The surface this binder covers runs from a helix into a short loop and strand, with charged side chains along most of its length. It belongs to a DUF3293 domain-containing protein from Verrucomicrobiota. All structures here are computed, and each effect on binding is a judgment of the modelled interface, with nothing measured.

Target: MNEDYFKTIFIVKDGVIQFPDSFAILTAFNPMDRELSEKENKLRNREMRSLLAEEELDYSELVGSSPDGSHQEPSFAVSCKLEDAIEWANRFEQRAIFWIEENQLQIIASENGDRFQLGPFRERIRRNPNSDEP

Starting binder: GTRRMMYEIEQMALRVAPDDPEIRRLLHQLKAHRDNSDEVKDFTPAEKAEAAAELRALKAELEAARAKADPGGQELLQKMITLADVLIEIFTQ

Predicted structure:
């Protein structure tokens, strides 16, 4: 497992109201950790966003980031079943997902379902101070 | 802006129609289009035309739902129609 997954923080906009008690954090960026162009990655996330809407899922957008900000992937916090999140991760060729249950953050490997505990999700949230919110 | 409009619509939907599956489906579609509009500068002309066509179809569904709704649902669906019209303008620029 890439060591960077274990250090991920989550950048959220001011005014993001709440996260549900159980949810996944998913992205379509950089399949199999291959770096794609910004345009290709945006198109992949547009496809994922459309899938979430077609499946009638509630979601919020946030950014998964390395602690120093050098690697950032726009992502979706999705209220869904774990099994569905894993299926979508495999469809979009992602090696892992984040799963949150009762404020406990896990990394779950898409290939084999291995779980790694990362402690409280709230400790990994960072607010965007320049967010323009209602 | 459209982000604020979407937020207000989502809050109203929770109050007026929290368990209505048709309204929930329409909300999810509207939200995806609103979120995609943040990246409209990266759309090709063909992608813009497709998005606008999808929004017009969504607007027709919203109008049909509004015609059958009670007064609270009518107000909510009207706000959704207004946002759909704004988004259509964004994708047809």
């Amino acid at each position: 497992m890439n060591e960077d997954y274990f250090k991920t923080i989550f950048i959220v906009k001011d005014g993001v109201i709440q996260f549900p008690d159980s949810f996944a954090i998913l992205t379509a960026f950089n399949p199999m950790d291959r770096e794609l162009s910004e345009k290709e990655n945006k198109l992949r996330n547009r496809e994922m966003r459309s899938l979430l809407a077609e499946e009638e899922l509630d979601y919020s957008e946030l950014v998964g980031s390395s602690p120093d900000g050098s690697h950032q992937e726009p992502s979706f916090a999705v209220s869904c079943k774990l099994e569905d999140a894993i299926e979508w991760a495999n469809r979009f060729e992602q090696r892992a997902i984040f799963w949150i249950e009762e404020n406990q953050l896990q990394i779950i490997a898409s290939e084999n379902g291995d779980r790694f505990q990362l402690g409280p999700f709230r400790e990994r949230i960072r607010r965007n101070p320049n967010s323009d919110e209602p | 802006g459209t982000r604020r409009m979407m937020y207000e619509i989502e809050q109203m939907a929770l109050r007026v129609a929290p368990d209505d599956p048709e309204i929930r489906r329409l909300l999810h579609q509207l939200k995806a289009h609103r979120d995609n509009s943040d990246e409209v500068k990266d759309f090709t002309p063909a992608e813009k035309a497709e998005a606008a066509a999808e929004l017009r179809a969504l607007k027709a569904e919203l109008e049909a739902a509004r015609a059958k709704a009670d007064p609270g649902g009518q107000e909510l669906l009207q706000k959704m129609i207004t946002l759909a019209d704004v988004l259509i303008e964004i994708f047809t620029q």

The target's helix presents Lys42, Arg46 and Arg49, followed by a stretch from Glu56 to Tyr59, with Glu61 nearby. The 93-residue binder lays its second helix along this surface, while its first helix reaches the target's Pro134. Each variant is made from the best design so far, the incumbent, and compared with it.

Changing arginine 4 to glutamine is classed as affinity-enhancing in the prediction. In the binder's first helix, Arg4 rests against the target's Pro134, whereas Gln4 finds no lasting partner. The gain may come from elsewhere: the binder's Glu39 forms a salt bridge with Arg46, Ala32 meets Arg49, and His28 hydrogen-bonds to the Leu57 backbone, although Asn36 slips off Arg46. This variant becomes the incumbent.

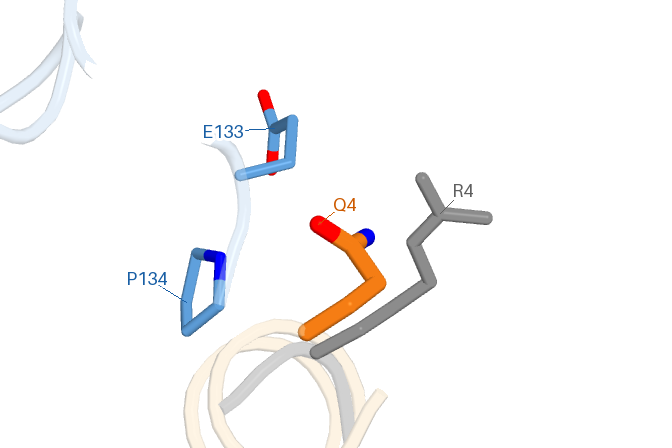
Arginine 4 to glutamine beside the target's Glu133 and Pro134, with the old side chain gray, the new one orange and target residues blue. Each close-up shows one of several predicted models, with close polar atoms joined by dashes; the text counts only contacts that most of the models share.

With alanine 46 to glutamate and leucine 62 to isoleucine, the binder is predicted to bind better than the incumbent. Neither position, both in the third helix, holds a contact with the target before or after. An unfavorable approach of the binder's Arg3 to the target's Lys13 disappears, but so does the bond from His28 to Leu57. Neither change can be credited alone, and both are kept.

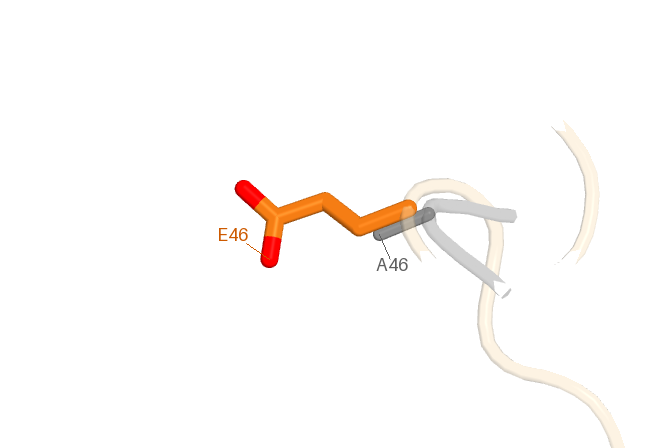
Alanine 46 to glutamate, with no target residue near enough to draw.

For phenylalanine 43 to asparagine, the computed verdict is a severely impaired binder. Phe43, in the loop after the second helix, lies against the target's Arg46, and Asn43 loses that contact. An aromatic ring offers arginine a broad face that a small amide presumably cannot replace.

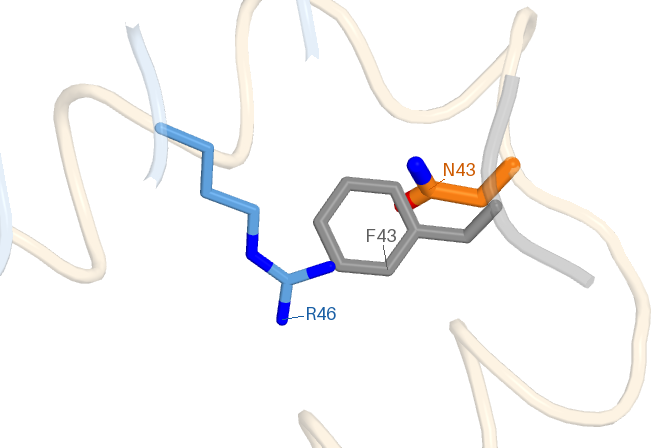
Phenylalanine 43 to asparagine, with the target's Arg46.

Aspartate 35 to lysine together with phenylalanine 43 to serine produces much weaker predicted binding. Asp35, in the second helix, ordinarily touches the target's Arg49 and hydrogen-bonds to Tyr59. The variant cannot be placed reliably, so its contacts are unknown. Losing the ring at 43 is a plausible cause, but it is confounded with the charge reversal.

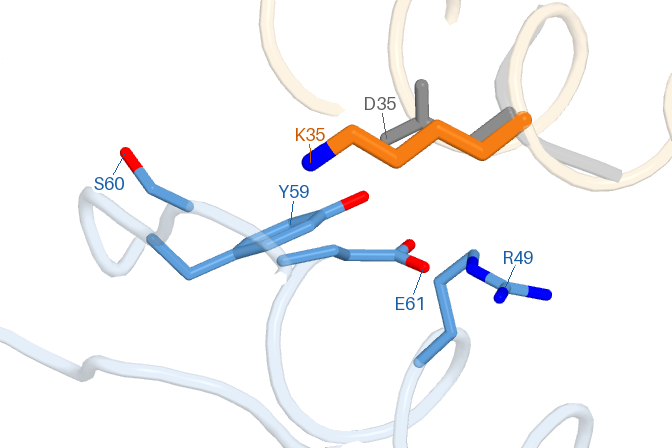
Aspartate 35 to lysine, laid onto the earlier pose, with the target's Arg49, Tyr59, Ser60 and Glu61.

Lysine 31 to tryptophan is predicted to be strongly affinity-reducing. Lys31, in the second helix, lies along the target's Tyr59. Trp31 touches both Tyr59 and Asp58, yet the wider contact brings no benefit. The lost positive charge may matter beside this acidic stretch.

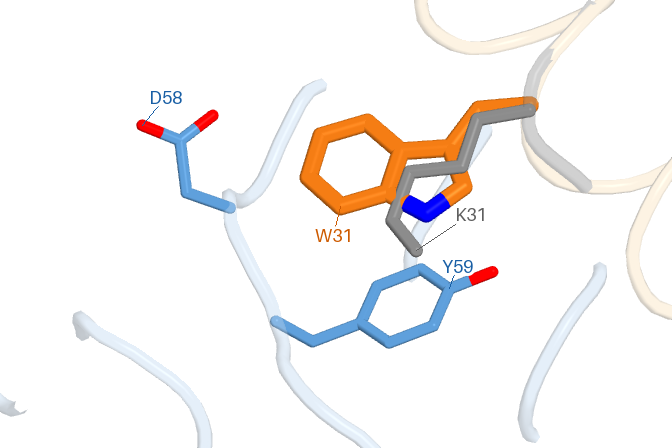
Lysine 31 to tryptophan, with the target's Asp58 and Tyr59.

Relative to the incumbent, the variant with aspartate 35 to glutamate is expected to bind far worse. The charge is unchanged, but no dependable binding arrangement emerges. One extra methylene may push the carboxylate beyond its hydrogen bond with the target's Tyr59 and toward the like-charged Glu61.

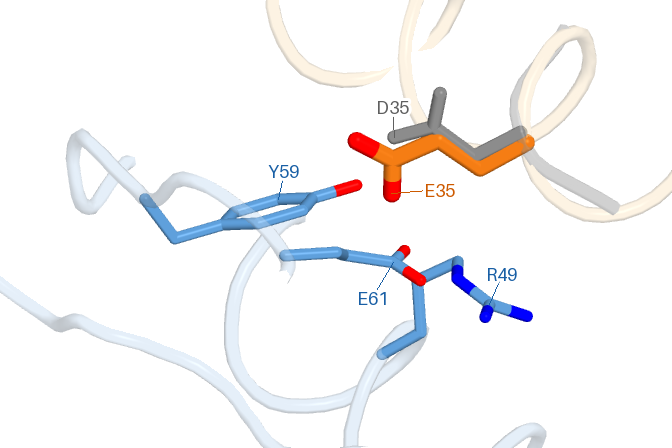
Aspartate 35 to glutamate, laid onto the earlier pose, with the target's Arg49, Tyr59 and Glu61.

The modelled verdict on lysine 41 to glutamate is an improved binder. Neither side chain, near the end of the second helix, keeps contact with the target, so direct contacts do not explain the gain. A more negative charge may suit the target's basic helix at a distance. Glu41 joins the incumbent.

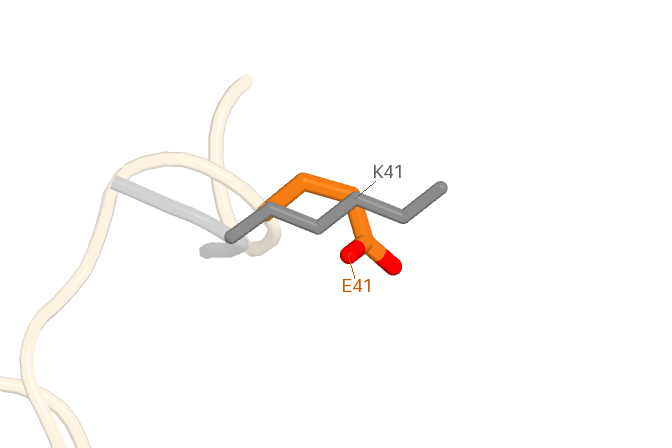
Lysine 41 to glutamate, with no target residue near enough to draw.

Much weaker binding is expected from lysine 31 to glutamate. Glu31 only grazes the target's Tyr59, and the binder's Asp35 stops resting on that ring. The change also brings an acid toward a stretch that already carries Asp58 and Glu61, a likely electrostatic cost.

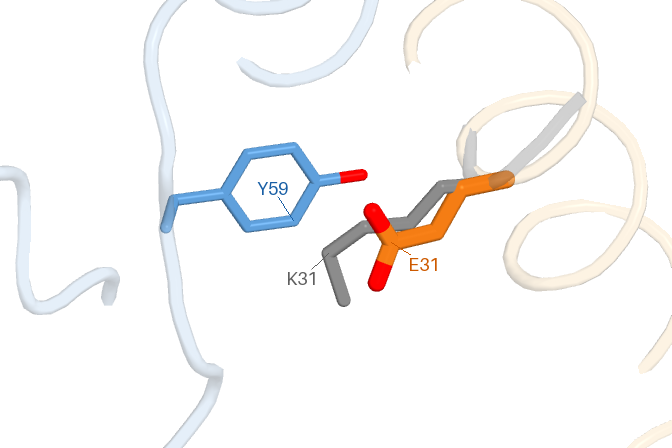
Lysine 31 to glutamate, with the target's Tyr59.

Glutamate 39 to alanine is computed to be affinity-reducing. In the incumbent, this second-helix glutamate only brushes the target's Lys42, Arg46 and Arg49. Ala39 engages none of them, and Asp35 loses its packing on Tyr59. A carboxylate facing a basic cluster seems useful even without a fixed salt bridge.

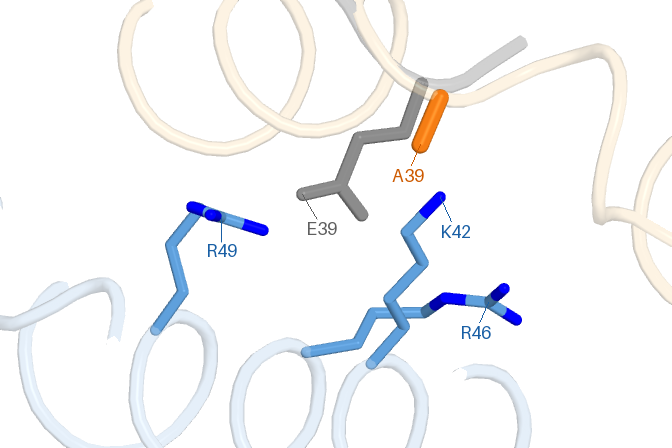
Glutamate 39 to alanine, with the target's Lys42, Arg46 and Arg49.

With aspartate 35 to lysine as its only change, the binder is predicted to bind worse than the incumbent. Lys35 still lies against the target's Arg49 and Tyr59, but the hydrogen bond to Tyr59 is gone and the binder's Lys31 leaves the ring. Removing an acid from beside Glu61 apparently does not repay these losses. The decline is milder than when serine replaces Phe43 as well.

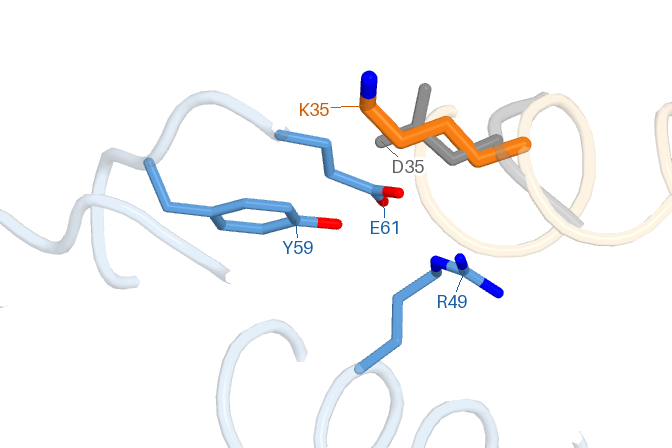
Aspartate 35 to lysine, with the target's Arg49, Tyr59 and Glu61.

Phenylalanine 43 to tyrosine is judged a badly impaired binder in the model. The aromatic ring survives, yet the complex has no trustworthy pose. Aromaticity alone is therefore insufficient, and the site against the target's Arg46 may not accommodate an added hydroxyl.

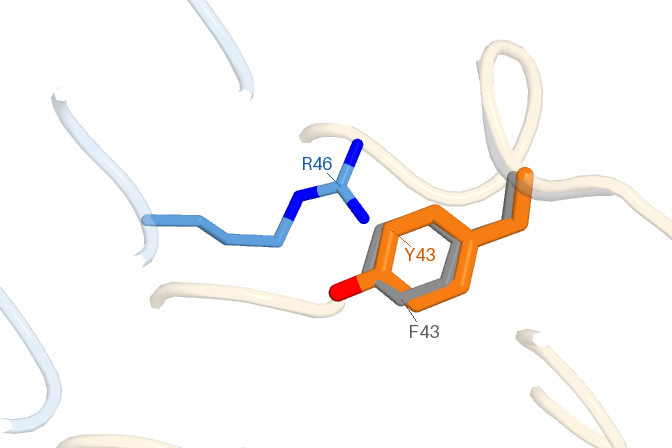
Phenylalanine 43 to tyrosine, laid onto the earlier pose, with the target's Arg46.

What asparagine 36 to tyrosine and glutamate 47 to aspartate produce is far weaker predicted binding. In the incumbent, Asn36 of the second helix touches the target's Arg46 and hydrogen-bonds to Arg49, while Glu47 of the third forms a salt bridge with Arg46. The variant's placement is uncertain. Crowding at 36 or shorter reach at 47 could be responsible.

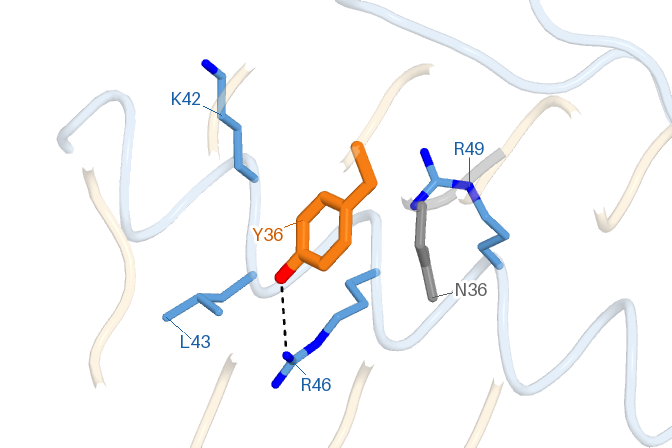
Asparagine 36 to tyrosine, with the target's Lys42, Leu43, Arg46 and Arg49.

Glutamine 4 to glutamate, paired with asparagine 36 to serine, is classed as sharply affinity-reducing in the prediction. Gln4, which in the present incumbent touches the target's Pro134, gives way to a residue with no stable contact. Ser36 keeps the hydrogen bond to Arg49 and makes a backbone hydrogen bond with Arg46, but no longer packs there. The binder's Asp42 also loses its salt bridge to Lys42, and Arg24 its bond to the Glu56 backbone. The cost cannot be assigned to either change.

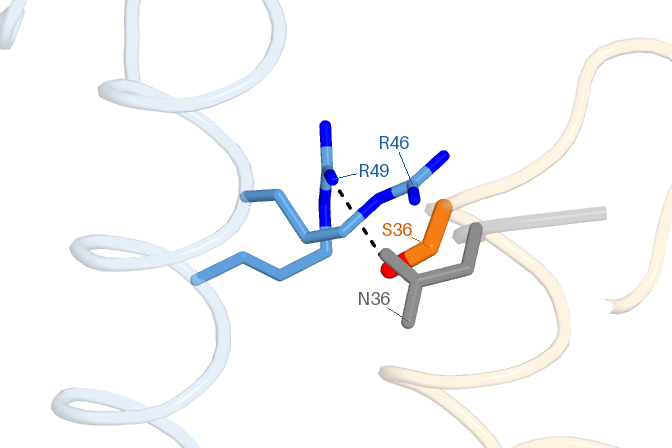
Asparagine 36 to serine, with the target's Arg46 and Arg49.

Compared with the incumbent, the variant with glutamate 39 to aspartate is computed to bind much worse. No convincing complex is obtained, and the decline exceeds that with alanine, so charge cannot be the whole story. Aspartate has less reach than glutamate and is a poorer helix former than either glutamate or alanine, which may unsettle this part of the binder.

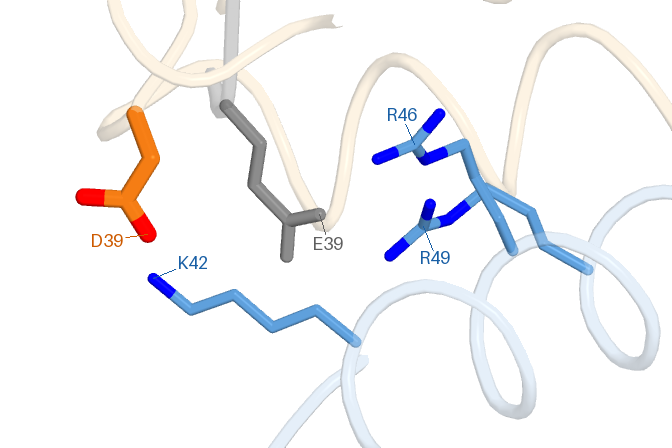
Glutamate 39 to aspartate, laid onto the earlier pose, with the target's Lys42, Arg46 and Arg49.

For arginine 3 to tyrosine with histidine 28 to arginine, the predicted verdict is a greatly impaired binder. Tyr3, in the first helix, gains a contact with the target's Asp14. In the second helix, His28 hydrogen-bonds to Asp58 and to the backbones of Glu56 and Leu57. Arg28 makes a salt bridge with Asp58 but drops the Leu57 bond, and the binder's Arg24 loses its bond to Glu56. Histidine may fit this loop more exactly, though the changes are not separated.

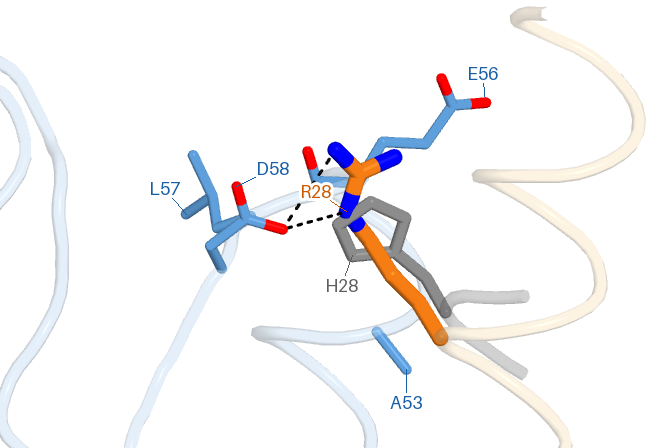
Histidine 28 to arginine, with the target's Ala53, Glu56, Leu57 and Asp58.

Lysine 31 to glutamine yields much weaker modelled binding. Gln31 stays against the target's Tyr59 and adds a hydrogen bond to its backbone, while the binder's Gln29 gains one to the Ala53 backbone and Asp35 loses its packing on Tyr59. As with tryptophan, added contacts do not seem to make up for the missing positive charge.

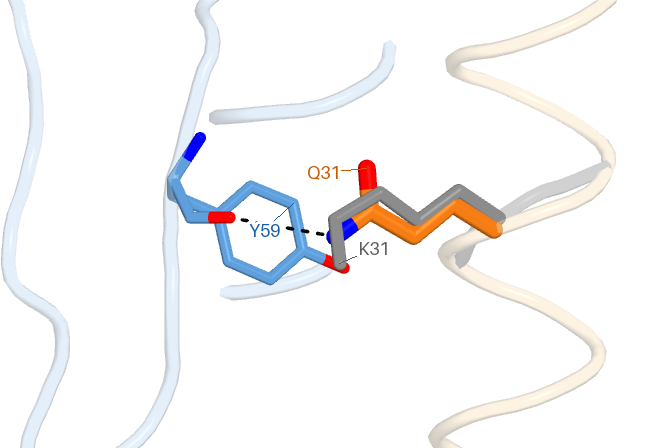
Lysine 31 to glutamine, with the target's Tyr59.

Asparagine 36 to lysine is expected to be affinity-reducing. Lys36 still touches the target's Arg46 but forfeits the hydrogen bond to Arg49, and the binder's Arg24 loses its salt bridge to Asp58. Asparagine can accept a hydrogen bond from arginine, whereas lysine cannot and probably adds repulsion.

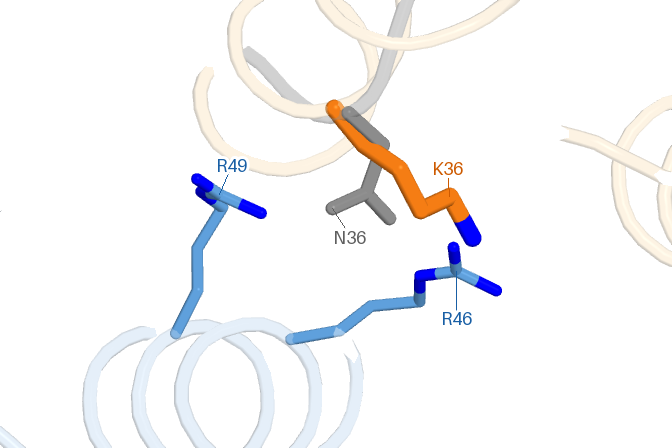
Asparagine 36 to lysine, with the target's Arg46 and Arg49.

The variant with lysine 31 to glycine is predicted to bind far worse than the incumbent. With no side chain, the position scarcely meets the target's Tyr59, and Asp35 again loses its packing there. Glycine removes both the charge and the long aliphatic chain, and may loosen the helix too.

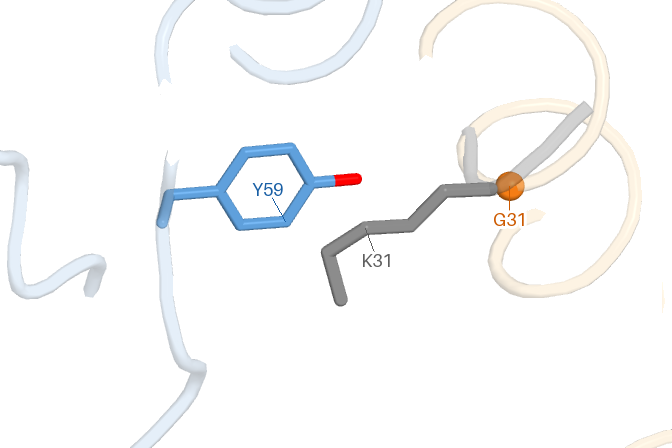
Lysine 31 to glycine, with the target's Tyr59.

The computed verdict on aspartate 38 to tyrosine is a roughly equivalent binder. Neither residue at this second-helix position settles against the target. The binder's Lys31 and Asp35 lose their packing on Tyr59, while Lys31 gains a hydrogen bond to its backbone and Glu39 a salt bridge to Arg49. These shifts may offset one another, and the incumbent stays.

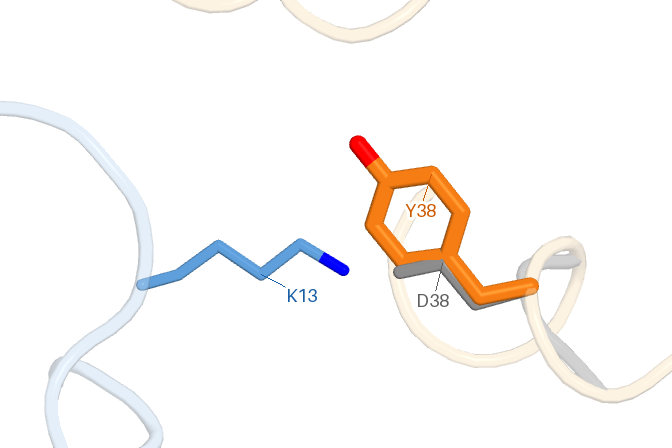
Aspartate 38 to tyrosine, with the target's Lys13.

The best design carries arginine 4 to glutamine, lysine 41 to glutamate, alanine 46 to glutamate and leucine 62 to isoleucine. It is predicted to bind far better than the starting design, with a confidently modelled interface.

Final binder: GTRQMMYEIEQMALRVAPDDPEIRRLLHQLKAHRDNSDEVEDFTPEEKAEAAAELRALKAEIEAARAKADPGGQELLQKMITLADVLIEIFTQ

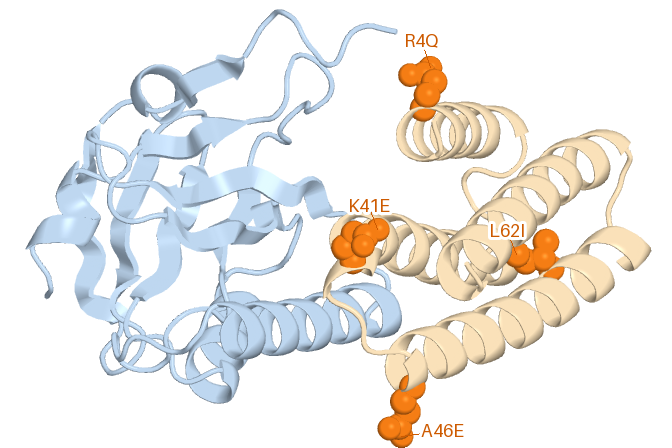
The final complex, with the target pale blue, the binder pale orange and side chains that differ from the start as orange spheres.

The predictions favor a binder that meets the target's basic helix with Phe43 against Arg46, a neutral hydrogen-bond acceptor such as Asn36 at Arg49, and a full-length glutamate at 39. At the target's Tyr59 they favor a long, positive side chain, Lys31, and a short acid, Asp35. The binder's Asp42 and Glu47 supply salt bridges to Lys42 and Arg46, and Arg24 and His28 hold the loop from Glu56 to Asp58, though none of these four is tested alone.

The changes to avoid are removing the positive charge at 31, introducing one at 35 or 36, and assuming that near matches are safe: glutamate at 35, aspartate at 39 and tyrosine at 43 all carry large predicted penalties. The modelled gains come at the edge of the interface or outside it, and each step makes the binder more negative, a trend that may suit the target's cluster of Lys42, Arg46 and Arg49.